The target is acidic phospholipase A2 PL-I from Walterinnesia aegyptia.

Target sequence: HLGQFNNMIKCTIPGSTPWWDFSDYGCYCGYGGSGTPVDQLDRCCQTHDNCYTEAQKFSGCSPYTRKYSYECSEGTLTCKSDNDECAAFVCNCDRSAAICFARAPYNSNNVDIDLEAHCQ

Starting minibinder sequence: NRDRSEPYREVLRRIAIDLGLHGDQDIDDVEAMAAFARDLLANAEQYGVDDPDLVDLIREALAVLEQ

This is the structural model for those sequences.
């Protein structure tokens, strides 16, 4: 769920404030959902958005609220084996995004862009 | 200046979607979103949102909305 995703990002990027740092970036991070991603970080967000769309195809799979089993320890982020199909899928969506965010450059010019002008 | 409550209103909107409540949400109504967050916290077990990590996120959202 979103609380666990928040904690994954804090684990991979110590000192981050995930809902402030990644909520209004590019075309896909936060509100967005259209156009060509503007950079690598925005591609991370696009992939995560698409991953949640796929998760929602499982019966009763609710990616924003579904609790999954994960661990973040000594720089290693792991989805545990005691997840059912929905929880495992959502956990891996979140894990992949948290790792992706940690690797991507953060370009301040892509914060709060005009979605109508740039994301069509 | 960015609206500091906007990211947290989006968190609450996404939770509402999973609960099947998104028809009741006006994301631009800060007071309505704060009232929703209070209802979630008061009834967390009934909604199935009682995991401590999710409760902590909802509390963070509410704290920002009440400023």
């Amino acid at each position: 769920h979103l609380g666990q995703f928040n904690n994954m990002i804090k684990c991979t990027i110590p000192g981050s404030t995930p809902w402030w740092d990644f909520s209004d970036y590019g075309c896909y991070c936060g509100y967005g959902g259209s156009g060509t991603p503007v950079d690598q970080l925005d591609r991370c967000c696009q992939t995560h958005d698409n991953c949640y769309t796929e998760a929602q195809k499982f019966s009763g799979c609710s990616p924003y609220t579904r609790k999954y089993s994960y661990e973040c320890s000594e720089g290693t982020l792991t989805c545990k084996s005691d997840n059912d199909e929905c929880a495992a899928f959502v956990c891996n969506c979140d894990r992949s995004a948290a790792i992706c965010f940690a690797r991507a450059p953060y370009n301040s010019n892509n914060v709060d862009i005009d979605l109508e002008a740039h994301c069509q | 200046n960015r609206d500091r409550s906007e990211p947290y209103r989006e968190v609450l909107r996404r939770i509402a979607i999973d609960l099947g409540l998104h028809g009741d949400q006006d994301i631009d109504d800060v007071e309505a979103m704060a009232a929703f967050a209070r209802d979630l916290l008061a009834n967390a077990e009934q909604y199935g949102v009682d995991d401590p990590d999710l409760v902590d996120l909802i509390r963070e959202a509410l704290a920002v909305l009440e400023q």

Every structure and binding outcome here comes from a computed prediction rather than a measurement.

Is the binder mutation I15->R a predicted upgrade over the starting design for binding? No, it's a large downgrade. In the binder's first helix, I15 rests against target T65, whereas the arginine variant cannot be placed on the target with confidence. Its contacts are therefore unknown, but a long, charged side chain plausibly fits badly where a compact, branched hydrophobic one sits. The starting design remains the running best.

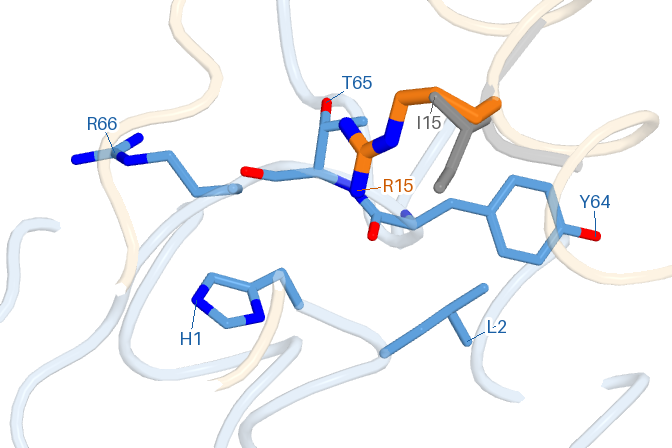
I15->R, with the variant laid onto the earlier pose, showing the old side chain in gray, the new one in orange and target H1, L2, Y64, T65 and R66 in blue. Dashes in these pictures mark polar contacts in a single prediction; some don't hold up in repeat predictions, and the text doesn't count them.

For the I15->Q variant, in which direction, if any, does predicted binding move? Sharply downward. Glutamine only grazes target T65, and the binder shifts. Binder N1 and R2 gain hydrogen bonds, but binder R14 loses its hold on target L2, G30 and Y64. With both polar replacements faring badly, isoleucine's hydrophobic fit probably helps seat the first helix.

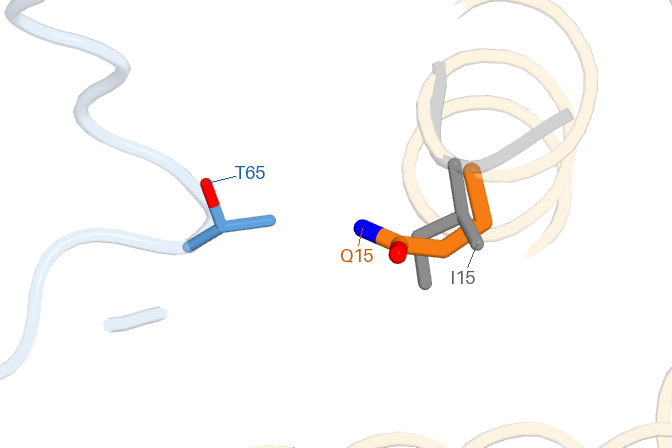
I15->Q beside target T65, with the old binder laid onto the new pose.

Do R4->M and D53->R together improve, impair or maintain predicted binding? They likely impair it. In the binder's opening loop, methionine lies against target W20 just as arginine does. In the third helix, position 53 gives up a hydrogen bond to target N7, meets target Q4 and brings a positive charge near target K67. Repulsion is a reasonable suspect, though the trial does not separate the two mutations.

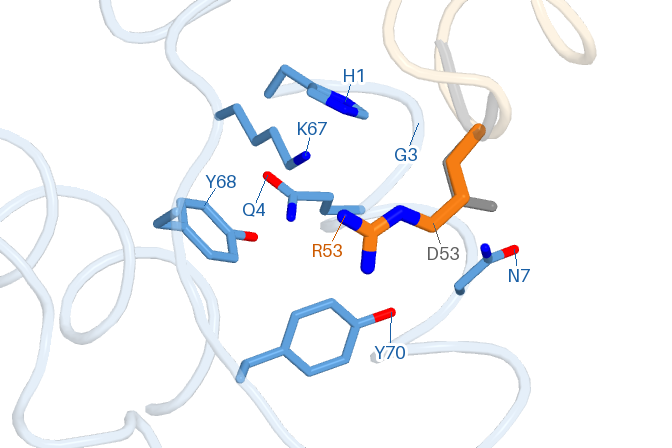
D53->R with target residues including Q4, N7 and K67.

Is L54->Y an upgrade over the running best for predicted binding? No, it's a steep downgrade. Tyrosine keeps this third-helix position against target H1 and T65, and neighboring binder D53 gains contact with target G3, Q4 and N7. However, binder I15 loses target T65, and binder R14 loses target L2 and G30. The larger ring may pry the first helix away from the target.

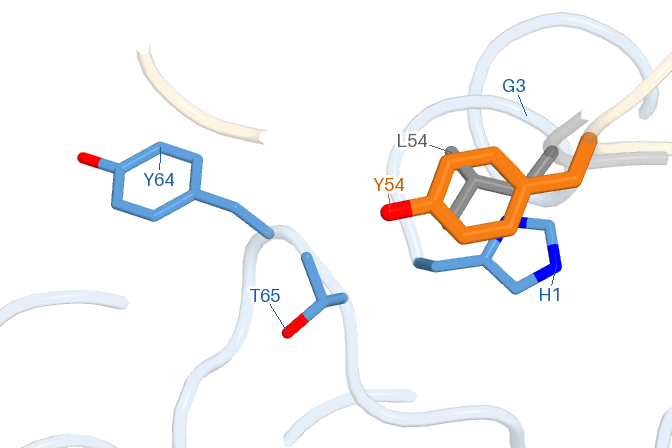
L54->Y among target H1, G3, Y64 and T65.

For the R13->F variant, what is the direction of any change in binding? Upward: predicted binding improves. Binder R13, in the first helix, has no steady partner on the target, while phenylalanine settles against target Y31 and binder E6 stops packing there. Pairing two aromatic rings may cover the tyrosine better than a glutamate can. R13->F is carried into the running best.

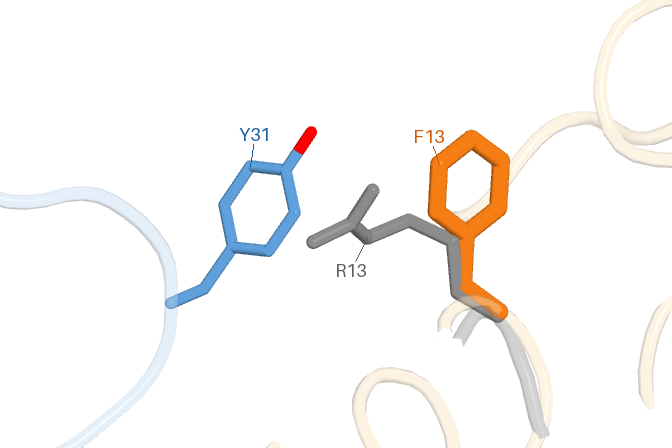
R13->F beside target Y31.

Is D51->Y expected to improve, impair or maintain binding? It likely impairs it. From a binder loop, D51 makes a hydrogen bond to target H1 and a salt bridge with target K67. Tyrosine touches both residues but makes neither bond. New contacts elsewhere, from binder R2 to target V111 and binder D53 to target G3, apparently cannot make up for the missing carboxylate.

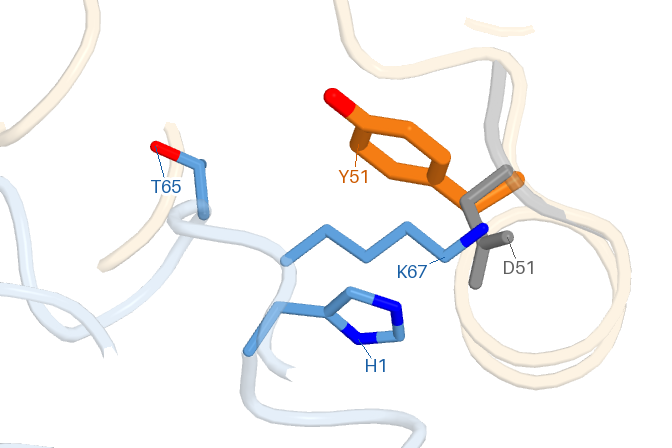
D51->Y with target H1, T65 and K67.

Is the pair N1->Q and D53->E a predicted upgrade over the running best? Yes, it's an upgrade. Binder position 1 has no lasting target contact in either form. At position 53, the longer glutamate keeps the hydrogen bond to target N7, reaches target Q4 and Y70, and hydrogen-bonds to that tyrosine too. The extra reach is a tempting explanation, but neither mutation is tested alone here. Both join the running best.

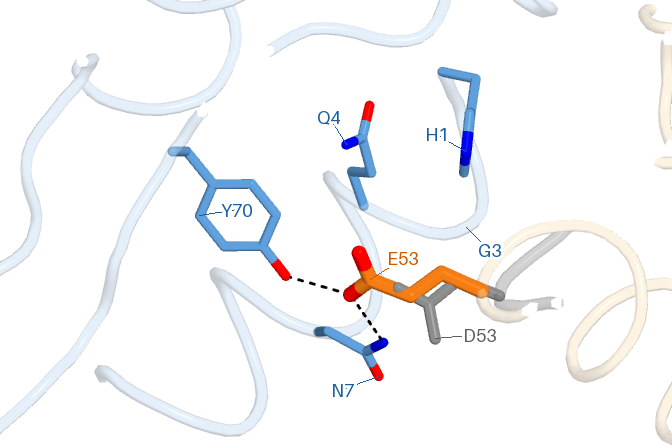
D53->E with target residues including Q4, N7 and Y70.

For the R2->M variant, which way does predicted binding move? There is no clear change. In the running best, this loop arginine hydrogen-bonds to the backbone of target S23 and leans on target D24. Methionine lies against target W20 instead, so a hydrophobic contact may roughly repay the lost polar ones. The running best keeps R2.

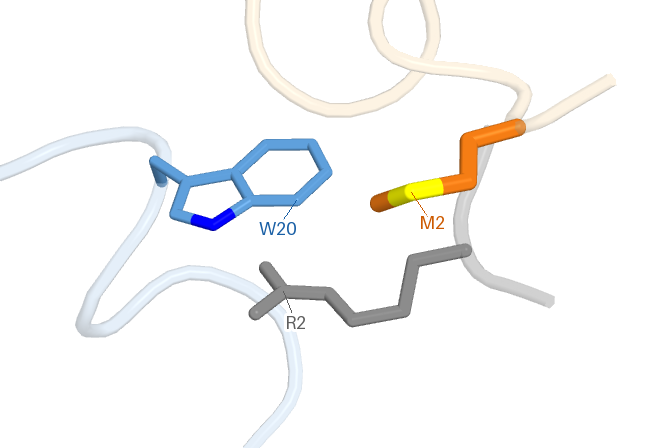
R2->M beside target W20, with the old binder laid onto the new pose.

Do R4->M and V11->I together improve, impair or maintain modelled binding? They likely maintain it. Binder position 4 still meets target W20, and position 11, in the first helix, still meets target W19. The broad tryptophan rings seem to accommodate both replacements, although opposing effects could be cancelling. Neither mutation is kept.

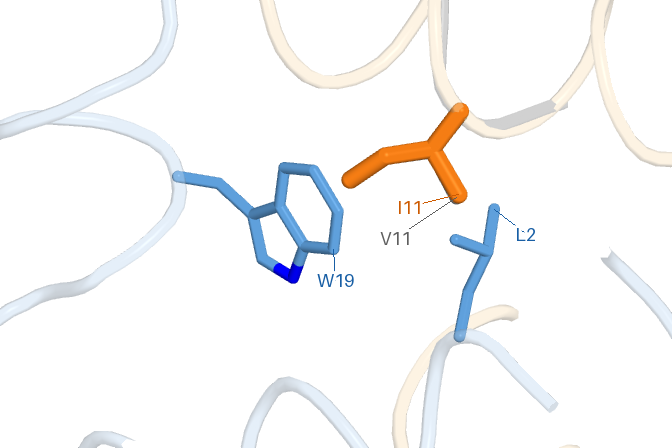
V11->I with target L2 and W19.

Is D18->T an upgrade over the running best for computed binding? No, it's a downgrade. Binder D18, in the first helix, nestles against target S62, Y64 and T65, hydrogen-bonding to the backbone of the latter two and to the T65 side chain. Threonine still touches T65 but trades that network for a hydrogen bond to S62, and binder R14 loses its bond to target G30. A hydroxyl seems a poor substitute for a carboxylate that accepts several bonds at once.

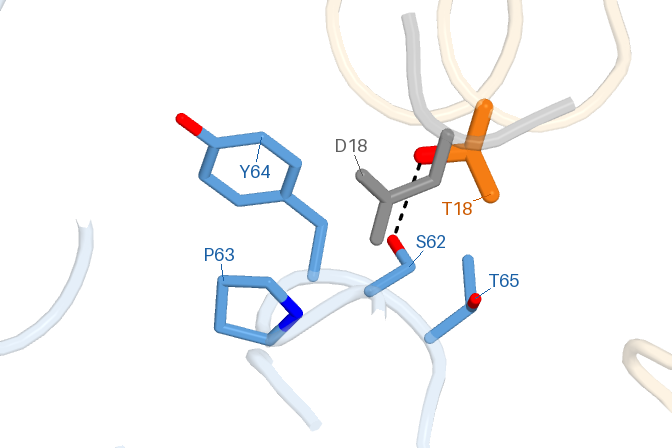
D18->T at the target loop of S62, P63, Y64 and T65.

For the E10->D variant, what is the direction of any predicted change in binding? No clear direction emerges. Binder E10 lies along target Y31 from the first helix, and the shorter aspartate hardly reaches that ring. This suggests that the glutamate's packing contributes little. The running best retains E10.

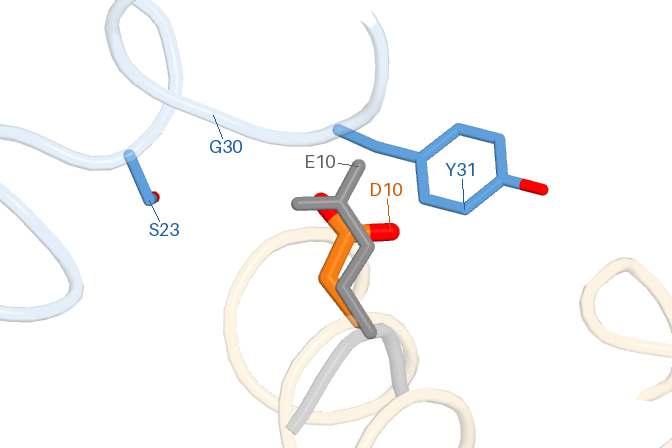
E10->D with target S23, G30 and Y31.

Is D18->M predicted to improve, impair or maintain binding? It likely impairs it, and severely. Methionine stays in touch with target S62 and Y64 but makes none of aspartate's hydrogen bonds. This target loop appears to need a polar partner for its backbone, which hydrophobic contact cannot supply.

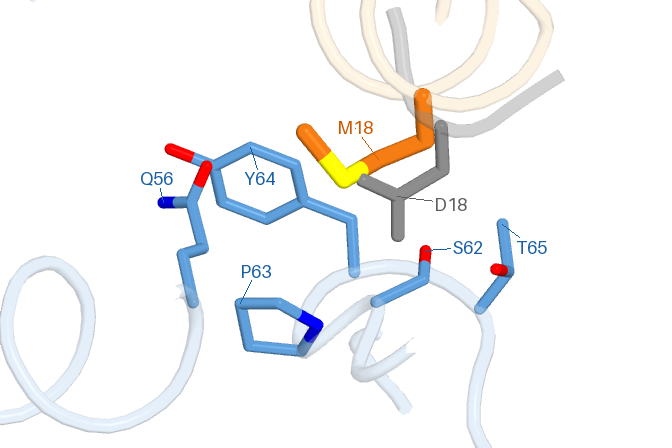
D18->M with target Q56, S62, P63, Y64 and T65.

Is P7->L a predicted upgrade over the running best? No, it's a downgrade. Binder P7, in the first helix, fits against target W19 and S23. Leucine keeps S23 but exchanges W19 for target W20. Proline's compact ring may suit the surface of W19 better, and its rigid backbone may also help shape this end of the helix.

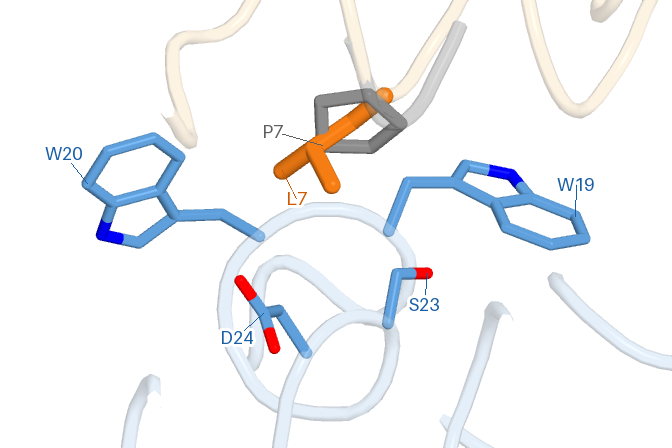
P7->L among target W19, W20, S23 and D24.

For the D18->L variant, which way does predicted binding go? Downward, by a wide margin. No reliable pose emerges, so leucine's contacts cannot be described. Leucine branches much as aspartate does, but its side chain cannot hydrogen-bond to target Y64 or T65, which suggests that shape alone is insufficient here.

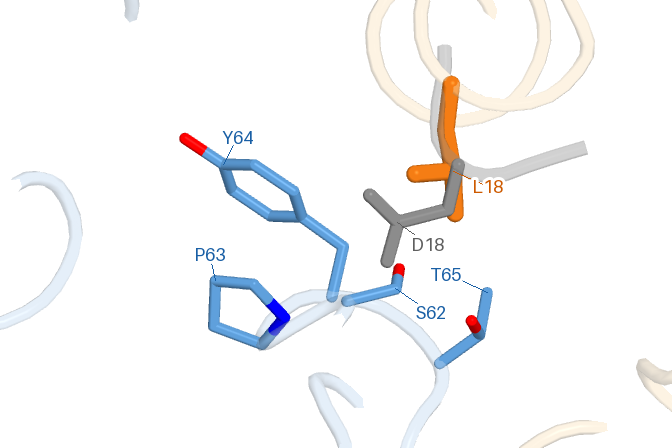
D18->L with target S62, P63, Y64 and T65.

Does E6->K improve, impair or maintain predicted binding? It likely improves it. Binder E6, in the first helix, has no steady target contact in the running best, and in the starting design it sits near the like charge of target D24. Lysine forms a salt bridge with that aspartate. The attraction probably explains the gain, even though binder E10 now lies close to D24 as well. E6->K joins the running best.

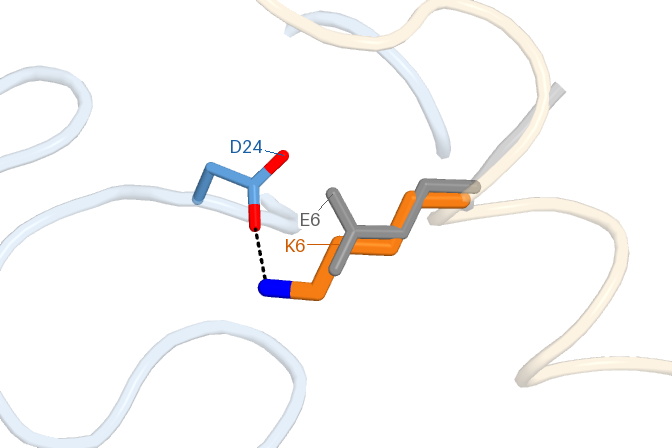
E6->K beside target D24.

Is the pair E10->I and E53->F an upgrade over the running best for predicted binding? No, it's a major downgrade. Isoleucine keeps contact with target Y31 and removes a like charge near target D24. Phenylalanine touches only target G3, giving up the hydrogen bonds to target N7 and Y70. Binder I27 gains target Y31, but binder R2 loses target D24 and D112, and binder P7 loses target S23. The lost polar bonds may matter, though the blame cannot be assigned to either mutation.

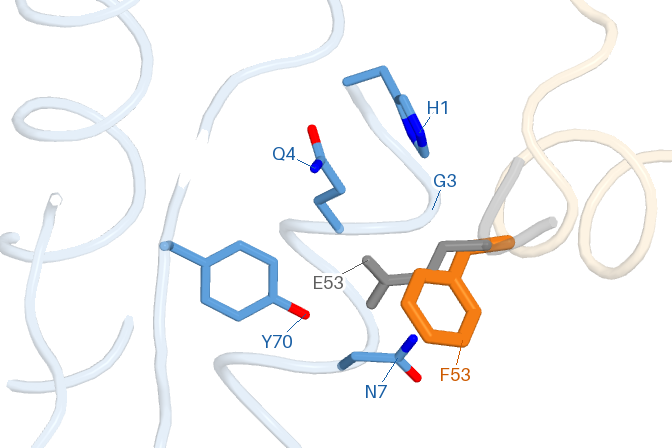
E53->F with target H1, G3, Q4, N7 and Y70.

For the D18->E variant, what is the direction of any change in binding? Downward: predicted binding deteriorates. Glutamate preserves the charge and the hydrogen bonds to target Y64 and T65, and adds contact with target P63. Binder L54 gains target T65, while binder I17 loses target Y64. These contacts do not clearly explain the drop, although the extra length may nudge the helix out of place.

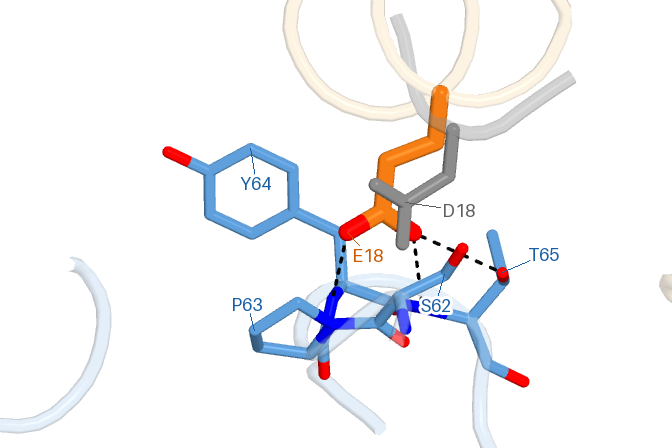
D18->E beside target S62, P63, Y64 and T65.

Is R2->Y expected to improve, impair or maintain binding? It likely impairs it. In the current running best, binder R2 forms a salt bridge with target D24, hydrogen-bonds to the backbone of target W20, and lies against target W20, V111 and D112. Tyrosine finds no stable partner. A new contact between binder Y8 and target W20 apparently does not cover the loss, whereas the earlier methionine at least reaches W20 itself.

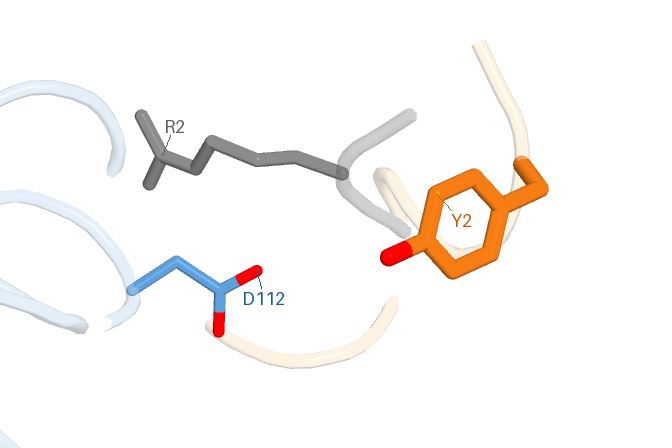
R2->Y near target D112, with the old binder laid onto the new pose.

Is E53->D a predicted upgrade over the running best? No, it's a sideways move. Aspartate keeps the hydrogen bond to target N7 and lets go of target Q4 and Y70 at little apparent cost. This cautions against crediting glutamate's reach alone for the earlier gain from N1->Q and D53->E. The running best keeps E53.

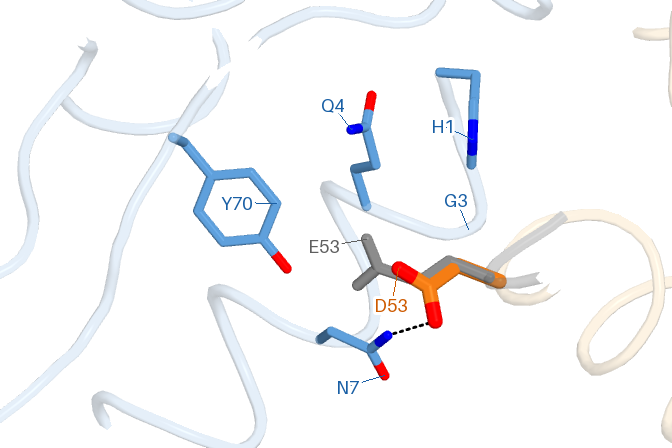
E53->D with target residues including Q4, N7 and Y70.

The best design overall carries N1->Q, E6->K, R13->F and D53->E. It has a confidently modelled interface and is predicted to bind far better than the start.

Final sequence: QRDRSKPYREVLFRIAIDLGLHGDQDIDDVEAMAAFARDLLANAEQYGVDDPELVDLIREALAVLEQ

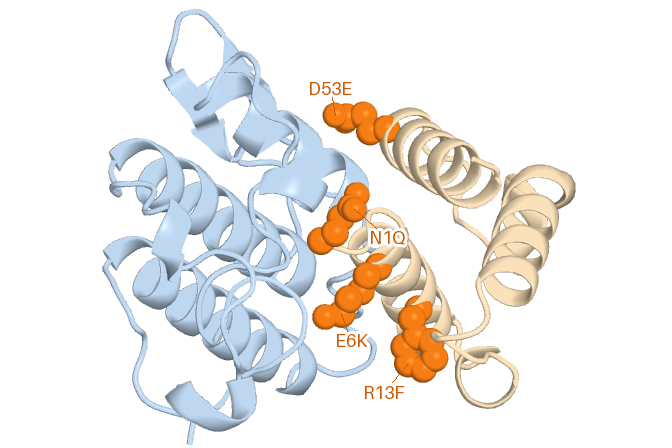
The whole final complex, with the target in pale blue, the binder in pale orange and the side chains that differ from the start as orange spheres.

What does this target want from a binder? The predictions favor a closely fitted first helix, with aspartate at binder position 18 to hydrogen-bond to target Y64 and T65, and isoleucine at 15 against T65. Binder R14 is never mutated, but its hold on target L2, G30 and Y64 erodes in several poorer variants. Around target W19, the favored design keeps a compact proline at 7, alongside binder Y8, V11 and L57. Phenylalanine is favored over arginine at 13, although its contact with target Y31 is no longer steady in the final model.

The predictions also favor matching local charge: binder K6 and R2 face target D24, while binder D51 pairs with target H1 and K67. Either acid serves at binder position 53 in the final design, bonding to target N7, with leucine at 54 against target H1. They disfavor long polar side chains at 15, hydrophobic ones or even threonine or glutamate at 18, leucine at 7, and tyrosine at 2, 51 or 54. Arginine and phenylalanine at 53 are also suspect, though each appears only alongside another mutation.